# Substitutions in a minibinder for a bacterial polyketide cyclase

The target is a bacterial polyketide cyclase.

Target sequence: MIFQKGYNHLYKYITTEKLVWKKQVTIKTKATPEQVWKLWSDVDNWNSWDTQTEYSSLNGDFEVGTELIIKPAGGPKSKCKLIEVSPKKSFTVLGSLPLTKMYFIHELEKKGSETSITHSVEMKGPLTFMFSRIIGKNMEEELKEAMDNLSKMAENS

Starting minibinder: NEEDEIMDKIIRRLNKEIFEKWEEIVNDEEAMEELLEEVAKAEEEFEEIEEELEKEYGEDEEDELEDILLIIAQDLVLKALDKVMERRKKRKQ

Backbone model:
Amino acid sequence: MIFQKGYNHLYKYITTEKLVWKKQVTIKTKATPEQVWKLWSDVDNWNSWDTQTEYSSLNGDFEVGTELIIKPAGGPKSKCKLIEVSPKKSFTVLGSLPLTKMYFIHELEKKGSETSITHSVEMKGPLTFMFSRIIGKNMEEELKEAMDNLSKMAENS
Amino acid sequence: NEEDEIMDKIIRRLNKEIFEKWEEIVNDEEAMEELLEEVAKAEEEFEEIEEELEKEYGEDEEDELEDILLIIAQDLVLKALDKVMERRKKRKQ
């Protein structure tokens, strides 16, 4: 059947999510989880430490279900949602692209006198083969830069 | 360098075009069903092109290859969008 190959290929993407594309960066900071959390939860000022964010705004309290707007440098404005919030421990933002979901995962772990900060990005959907290359091109470098700025700002707060 | 800056500009321009075309059809269920089919074909074609080009590029050309593959992926997606949008236009005539 001429269409069976195309239909089977499409079924693969619709019914089973492909291998998750994922990148993550971890750093250590002398800041406390409370100091980092203060900056993370202050969404409107994310551009003070993340040069890849032109502007961002939170439409409500910093809790699960609250929507936020993120305008990345060089990209279109996007409406996102907080889908996981564990104060001073972690939070996750869900963003949407054409036929693609993006998960921005943020985690803190106290390790003695230091705190580990981990930012992870996961991507799922039929256009992951394209968006992973666009967004992932400089992802680790951009994450590291933003996280270093975040750490410095948190340590001085 | 200048070559990386030029490639970045092209990539951003193509990305903007993809989003603009997406916004035009995202609420049209028939167009979206057609787009899913065309995107599946685009990914299959991309995988074939990627495999062929990896044979032509050496380790010292890896960054160039990645930029080229990114632009090829964008072009294939734009072609999928264009095909769906042309069908949609003809249905409305």

All structures and binding effects here come from calculation rather than measurement.

## Helices 2 and 3

Binder Glu86, in helix 3, has no lasting contact with the target. What does E86A do?

Prediction: The substitution is expected to enhance affinity, and this candidate becomes the parent sequence. Ala86 makes no lasting contact either, so the interface does not explain the gain. Alanine's preference for helices may contribute.

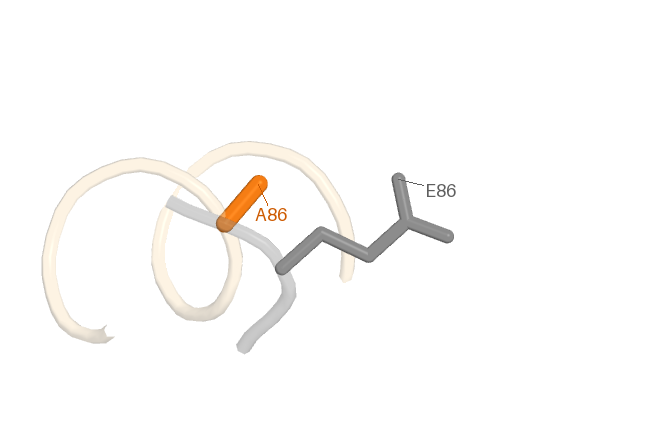
E86A, with no target residue near enough to draw; close-ups show the old side chain in gray, the new in orange and target residues in blue. Each close-up shows one of several predicted models, with close polar atoms joined by dashes; the text goes by what most predictions agree on, which may be fewer bonds.

Binder Val39, in helix 2, rests against target Pro126 and Leu127. How does V39I fare?

Prediction: It is strongly disfavored by the calculation. Ile39 touches the same pair, so the contacts give no clear reason, though the site may lack room for another carbon.

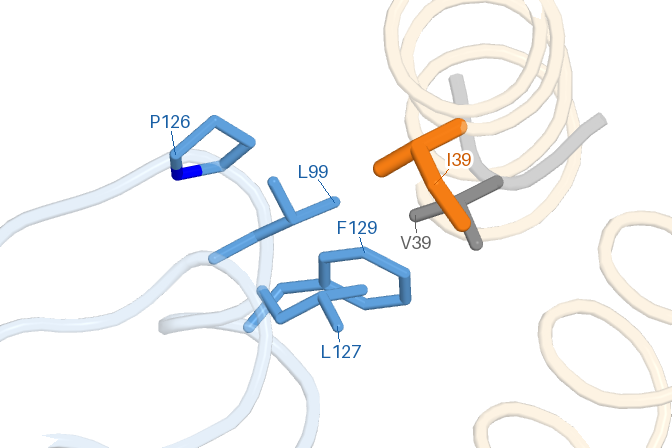
V39I with target Leu99, Pro126, Leu127 and Phe129.

Binder Leu70, in helix 3, lies against target Arg133 and Ile134. What follows from L70D?

Prediction: Computed affinity hardly changes, and the parent sequence stays. Asp70 forms salt bridges with Arg133 and Lys137 of the target and still touches Ile134, which binder Ile11 now also reaches. Binder Asp8 loses its bridge to Lys137, perhaps offsetting these gains.

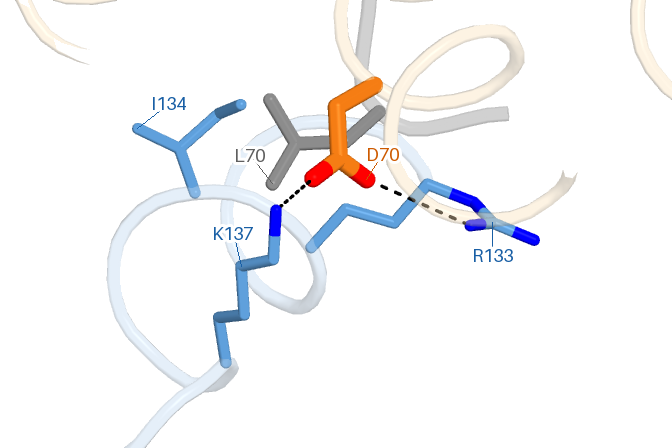
L70D with target Arg133, Ile134 and Lys137.

Binder Leu69 only grazes target Arg133. What is the effect of L69A?

Prediction: Predicted affinity falls sharply, and no reliable binding mode emerges. So light a contact hardly explains this; leucine may instead support the binder's own helical bundle.

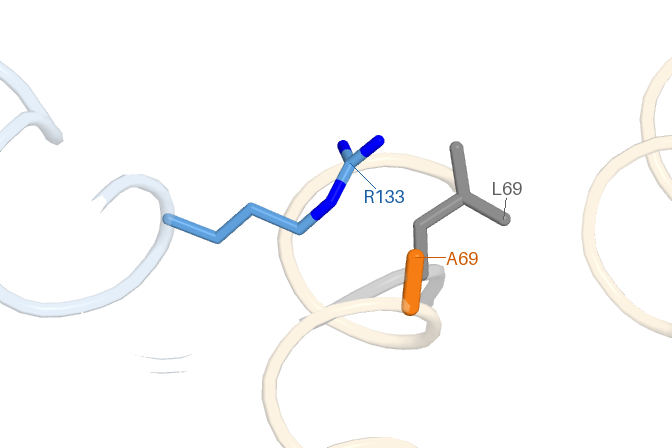
L69A with target Arg133.

Binder Gln74, in helix 3, contacts target Met130 and Ile134. What happens with Q74L?

Prediction: The calculation has no real preference, so glutamine stays. Leu74 touches only Met130, and the bridge from binder Asp8 to target Lys137 disappears. A more hydrophobic side chain seems to add little here.

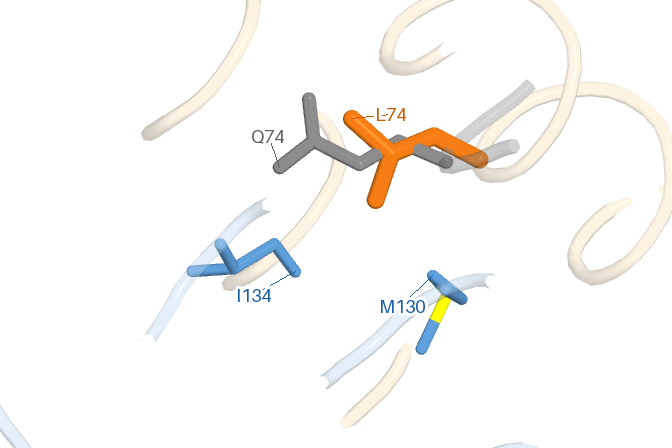
Q74L with target Met130 and Ile134.

Binder Val84, later in helix 3, makes no persistent target contact. How does V84A compare?

Prediction: Expected affinity is about level, and the substitution is not kept. Ala84 also stays clear of the target, which probably explains the indifference.

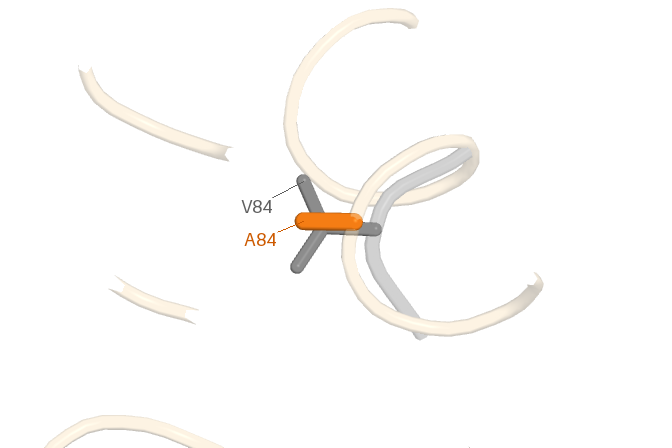
V84A, with no target residue near enough to draw.

Binder Phe46, in helix 2, sits against target Phe129 and Arg133. What does F46D bring?

Prediction: It is expected to reduce affinity greatly. Asp46 still touches Phe129 and forms a salt bridge with Arg133, but the binder shifts, bringing its Leu36 against target Pro126. The charge pair probably cannot replace the ring's broad nonpolar surface.

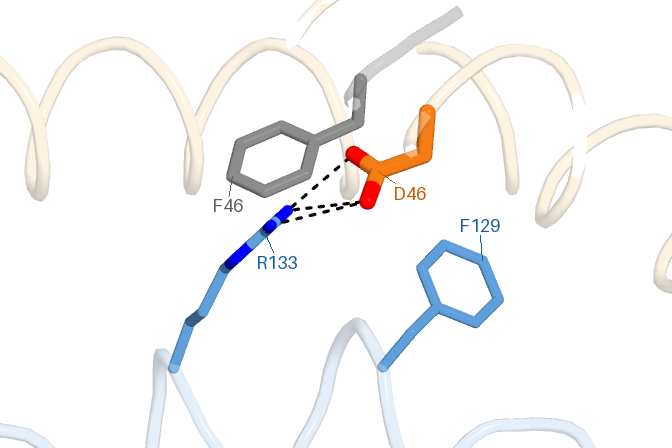
F46D with target Phe129 and Arg133.

Binder Val77, in helix 3, meets target Leu127, Phe129 and Met130. What is the outcome of V77R?

Prediction: The calculation heavily disfavors it and finds no dependable placement for the binder. A long, charged side chain is probably hard to bury among these hydrophobic residues.

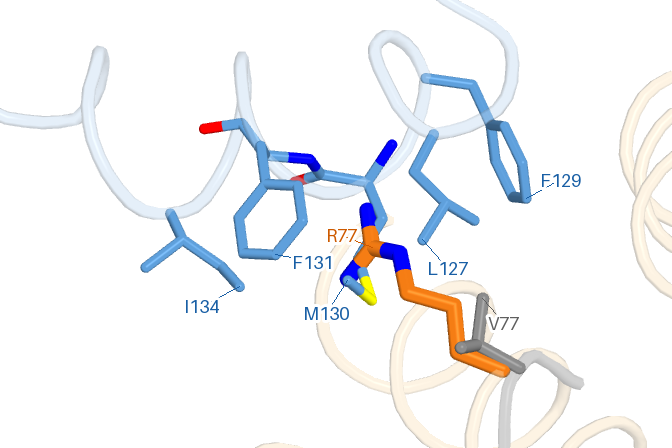
V77R overlaid on the parent's pose, with target Leu127, Phe129, Met130, Phe131 and Ile134.

Binder Leu70 still contacts target Arg133 and Ile134. How does L70W fare?

Prediction: Predicted affinity drops steeply. The binder docks differently, with Trp70 against target Lys18, Leu19 and Gly125. The original site, which accepts leucine or aspartate, may be too cramped for an indole ring.

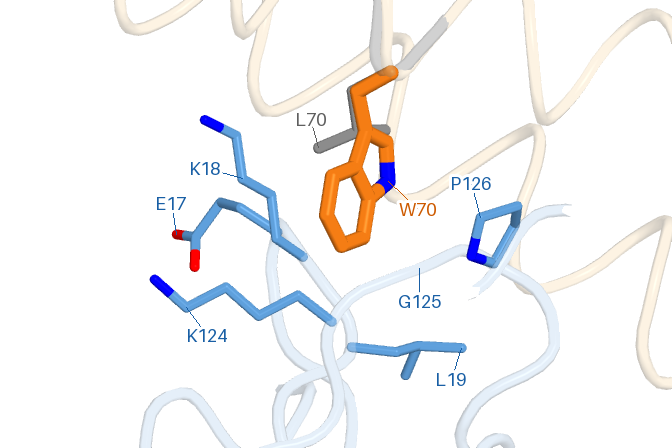
L70W, with the parent laid onto the candidate's pose, near target Glu17, Lys18, Leu19, Lys124, Gly125 and Pro126.

Binder Glu47, in helix 2, has no regular target partner. What does E47P do?

Prediction: A large loss of affinity is expected. Pro47 has no regular partner either, but the binder shifts: its Glu33 reaches target Tyr7, its Glu43 reaches target Pro126, and its Phe19 leaves target Pro76. Proline lacks a backbone amide hydrogen and probably distorts this contact-rich helix.

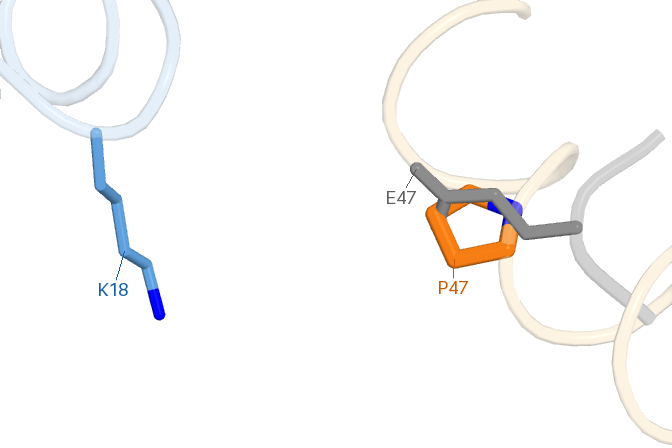
E47P with target Lys18.

Binder Leu35, in helix 2, leans on target Leu99. What follows from L35K?

Prediction: Computed affinity falls a long way, and the binder's position becomes uncertain. Lysine likely introduces an unpaired charge where nonpolar side chains gather around Leu99.

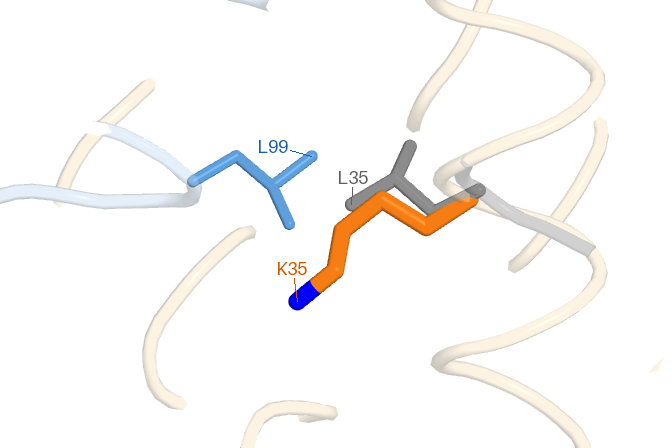
L35K overlaid on the parent's pose, with target Leu99.

Binder Glu43, in helix 2, touches target Phe129. How does E43Y compare?

Prediction: This candidate is strongly disfavored by the calculation, with no convincing docked arrangement. Aromatic rings can pack well together, but tyrosine may be too bulky here, or the negative charge may be missed.

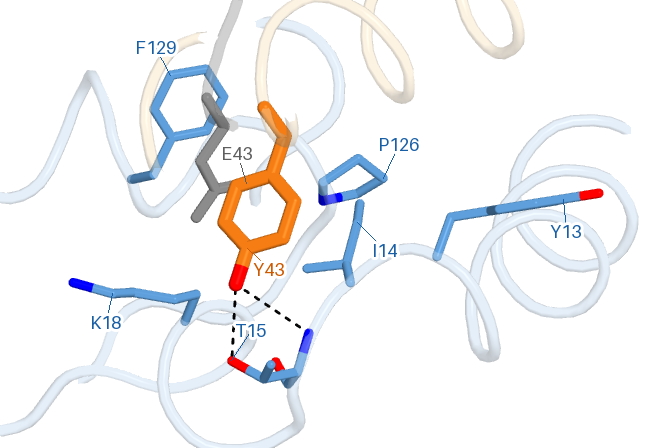
E43Y with target Tyr13, Ile14, Thr15, Lys18, Pro126 and Phe129.

## Around target Pro98, Leu99 and Phe131

Binder Phe19, in helix 1, nestles among target Pro76, Leu97, Pro98 and Phe131. What happens with F19Y?

Prediction: Predicted affinity holds roughly steady, and phenylalanine stays. Tyr19 keeps these partners except Leu97, suggesting that the shared ring does most of the work.

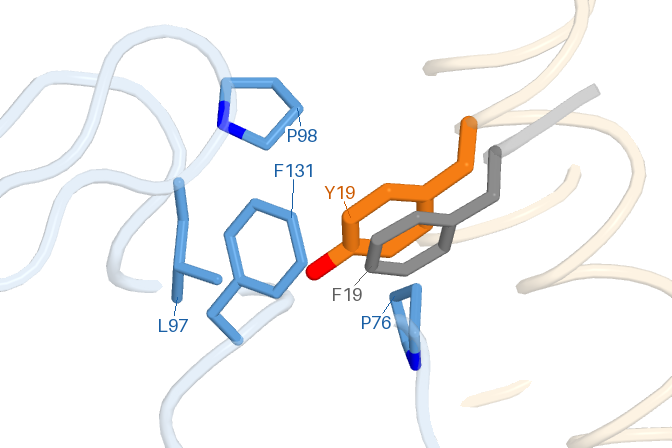
F19Y with target Pro76, Leu97, Pro98 and Phe131.

Binder Leu36, in helix 2, contacts target Leu99. What is the effect of L36I?

Prediction: Little change in affinity is expected, so the parent sequence stands. Ile36 also meets Leu99, and either branching pattern appears to supply enough nonpolar surface.

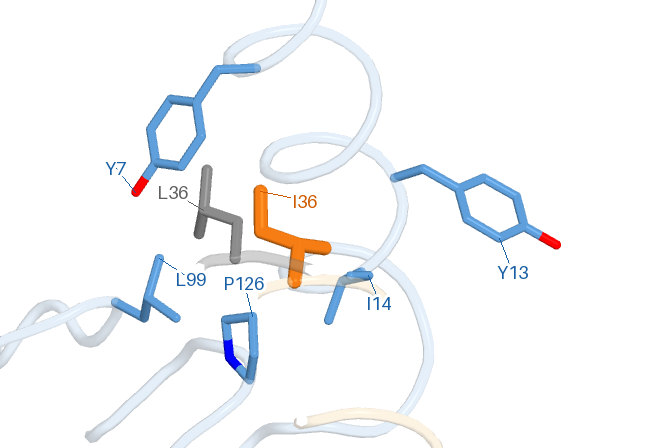
L36I with target Tyr7, Tyr13, Ile14, Leu99 and Pro126.

Binder Asn15, in helix 1, just brushes target Phe131 and Ile134. What does N15L do?

Prediction: Predicted affinity rises, and N15L joins E86A in the parent sequence. Leu15 makes fuller contact with both residues. Its hydrocarbon side chain probably suits this greasy surface better than a polar amide does.

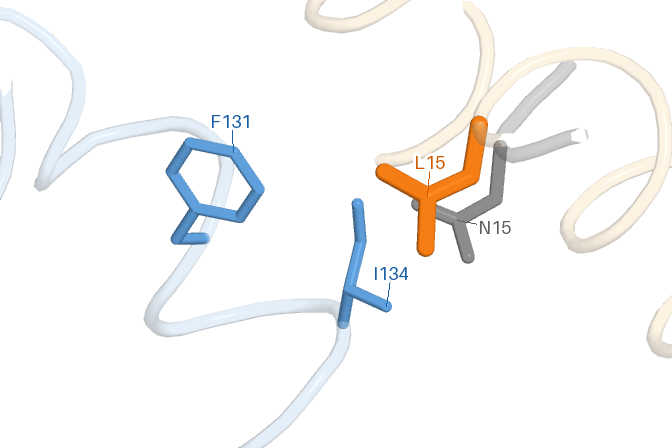
N15L with target Phe131 and Ile134.

## Around target Met130 to Lys137

With Leu15 in place, binder Leu70 lies against target Arg133 and Ile134. How does L70D fare in this parent sequence?

Prediction: It is favored by the calculation and carried forward. Asp70 again bridges to target Arg133 and Lys137 while touching Ile134. Arg133 also gains a backbone hydrogen bond with binder Glu66 and contact with binder Leu69, although binder Leu15 loses target Ile134 and binder Met32 loses target Leu99.

The network around Arg133 plausibly supplies the gain. The same substitution was neutral before N15L, so its value seems to depend on the surrounding sequence.

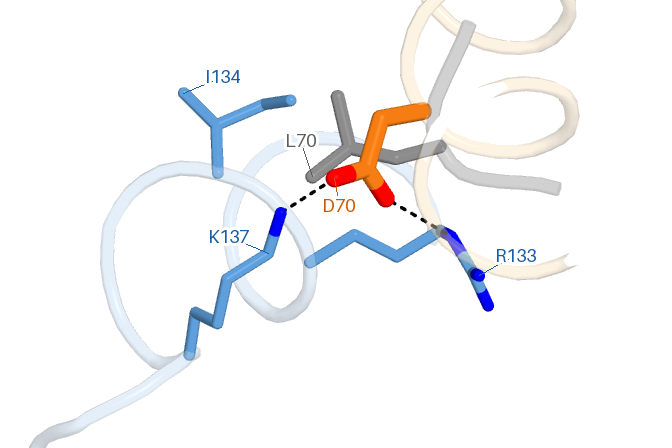
L70D with target Arg133, Ile134 and Lys137.

Binder Gln74 contacts target Met130 and Ile134, now with Leu15 and Asp70 present. What does Q74L do here?

Prediction: Computed affinity is essentially unchanged, and glutamine is retained. Leu74 touches both residues, while binder Ile18 loses contact with Met130. In neither background does the extra hydrophobicity appear to pay.

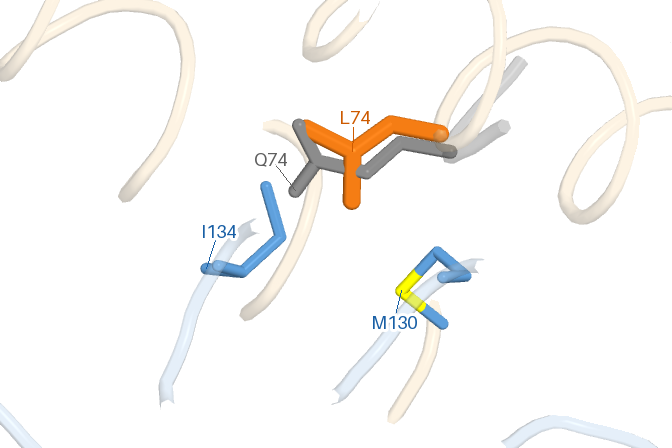
Q74L with target Met130 and Ile134.

## The whole interface

The best design combines E86A, N15L and L70D. Its interface is modelled with confidence, and its predicted affinity is far above that of the starting design.

Final minibinder: NEEDEIMDKIIRRLLKEIFEKWEEIVNDEEAMEELLEEVAKAEEEFEEIEEELEKEYGEDEEDELEDILDIIAQDLVLKALDKVMARRKKRKQ

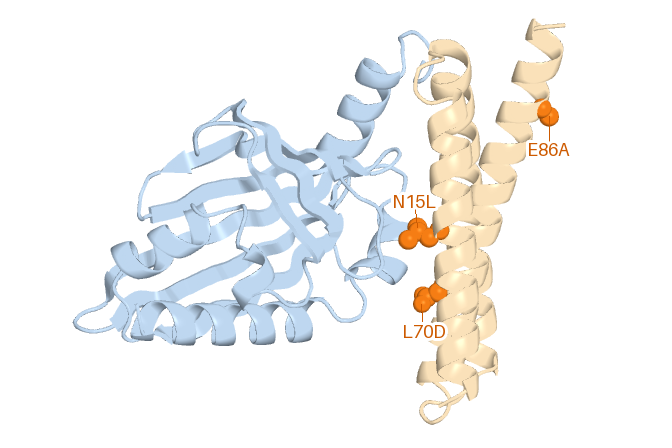
The final complex, with the target in pale blue, the binder in pale orange and side chains that differ from the start as orange spheres.

The predictions favor a closely fitted hydrophobic center. Binder Val39 and Val77 supply compact nonpolar side chains across target Pro126, Leu127, Phe129 and Met130, while binder Phe46 lays a ring against target Phe129 and Arg133. Binder Trp22, Leu35 and Leu36 surround target Leu99, with isoleucine tolerated at 36. Near target Phe131, the calculation prefers leucine to asparagine at binder position 15 and accepts phenylalanine or tyrosine at 19.

At the positively charged edge, the predictions favor acidic partners. Binder Glu50, Glu66 and Asp70 pair with target Arg133, binder Asp67 and Asp70 with target Lys137, and binder Glu43 with target Lys18. Among these, only Asp70 is tested as an addition, and its predicted benefit appears only alongside Leu15.

In the binder, the calculations argue against charged replacements at 35, 46 and 77, larger side chains at 39, 43 and 70, and proline at 47. They also favor keeping Leu69 and choosing alanine over glutamate at 86, although neither position has much direct contact with the target.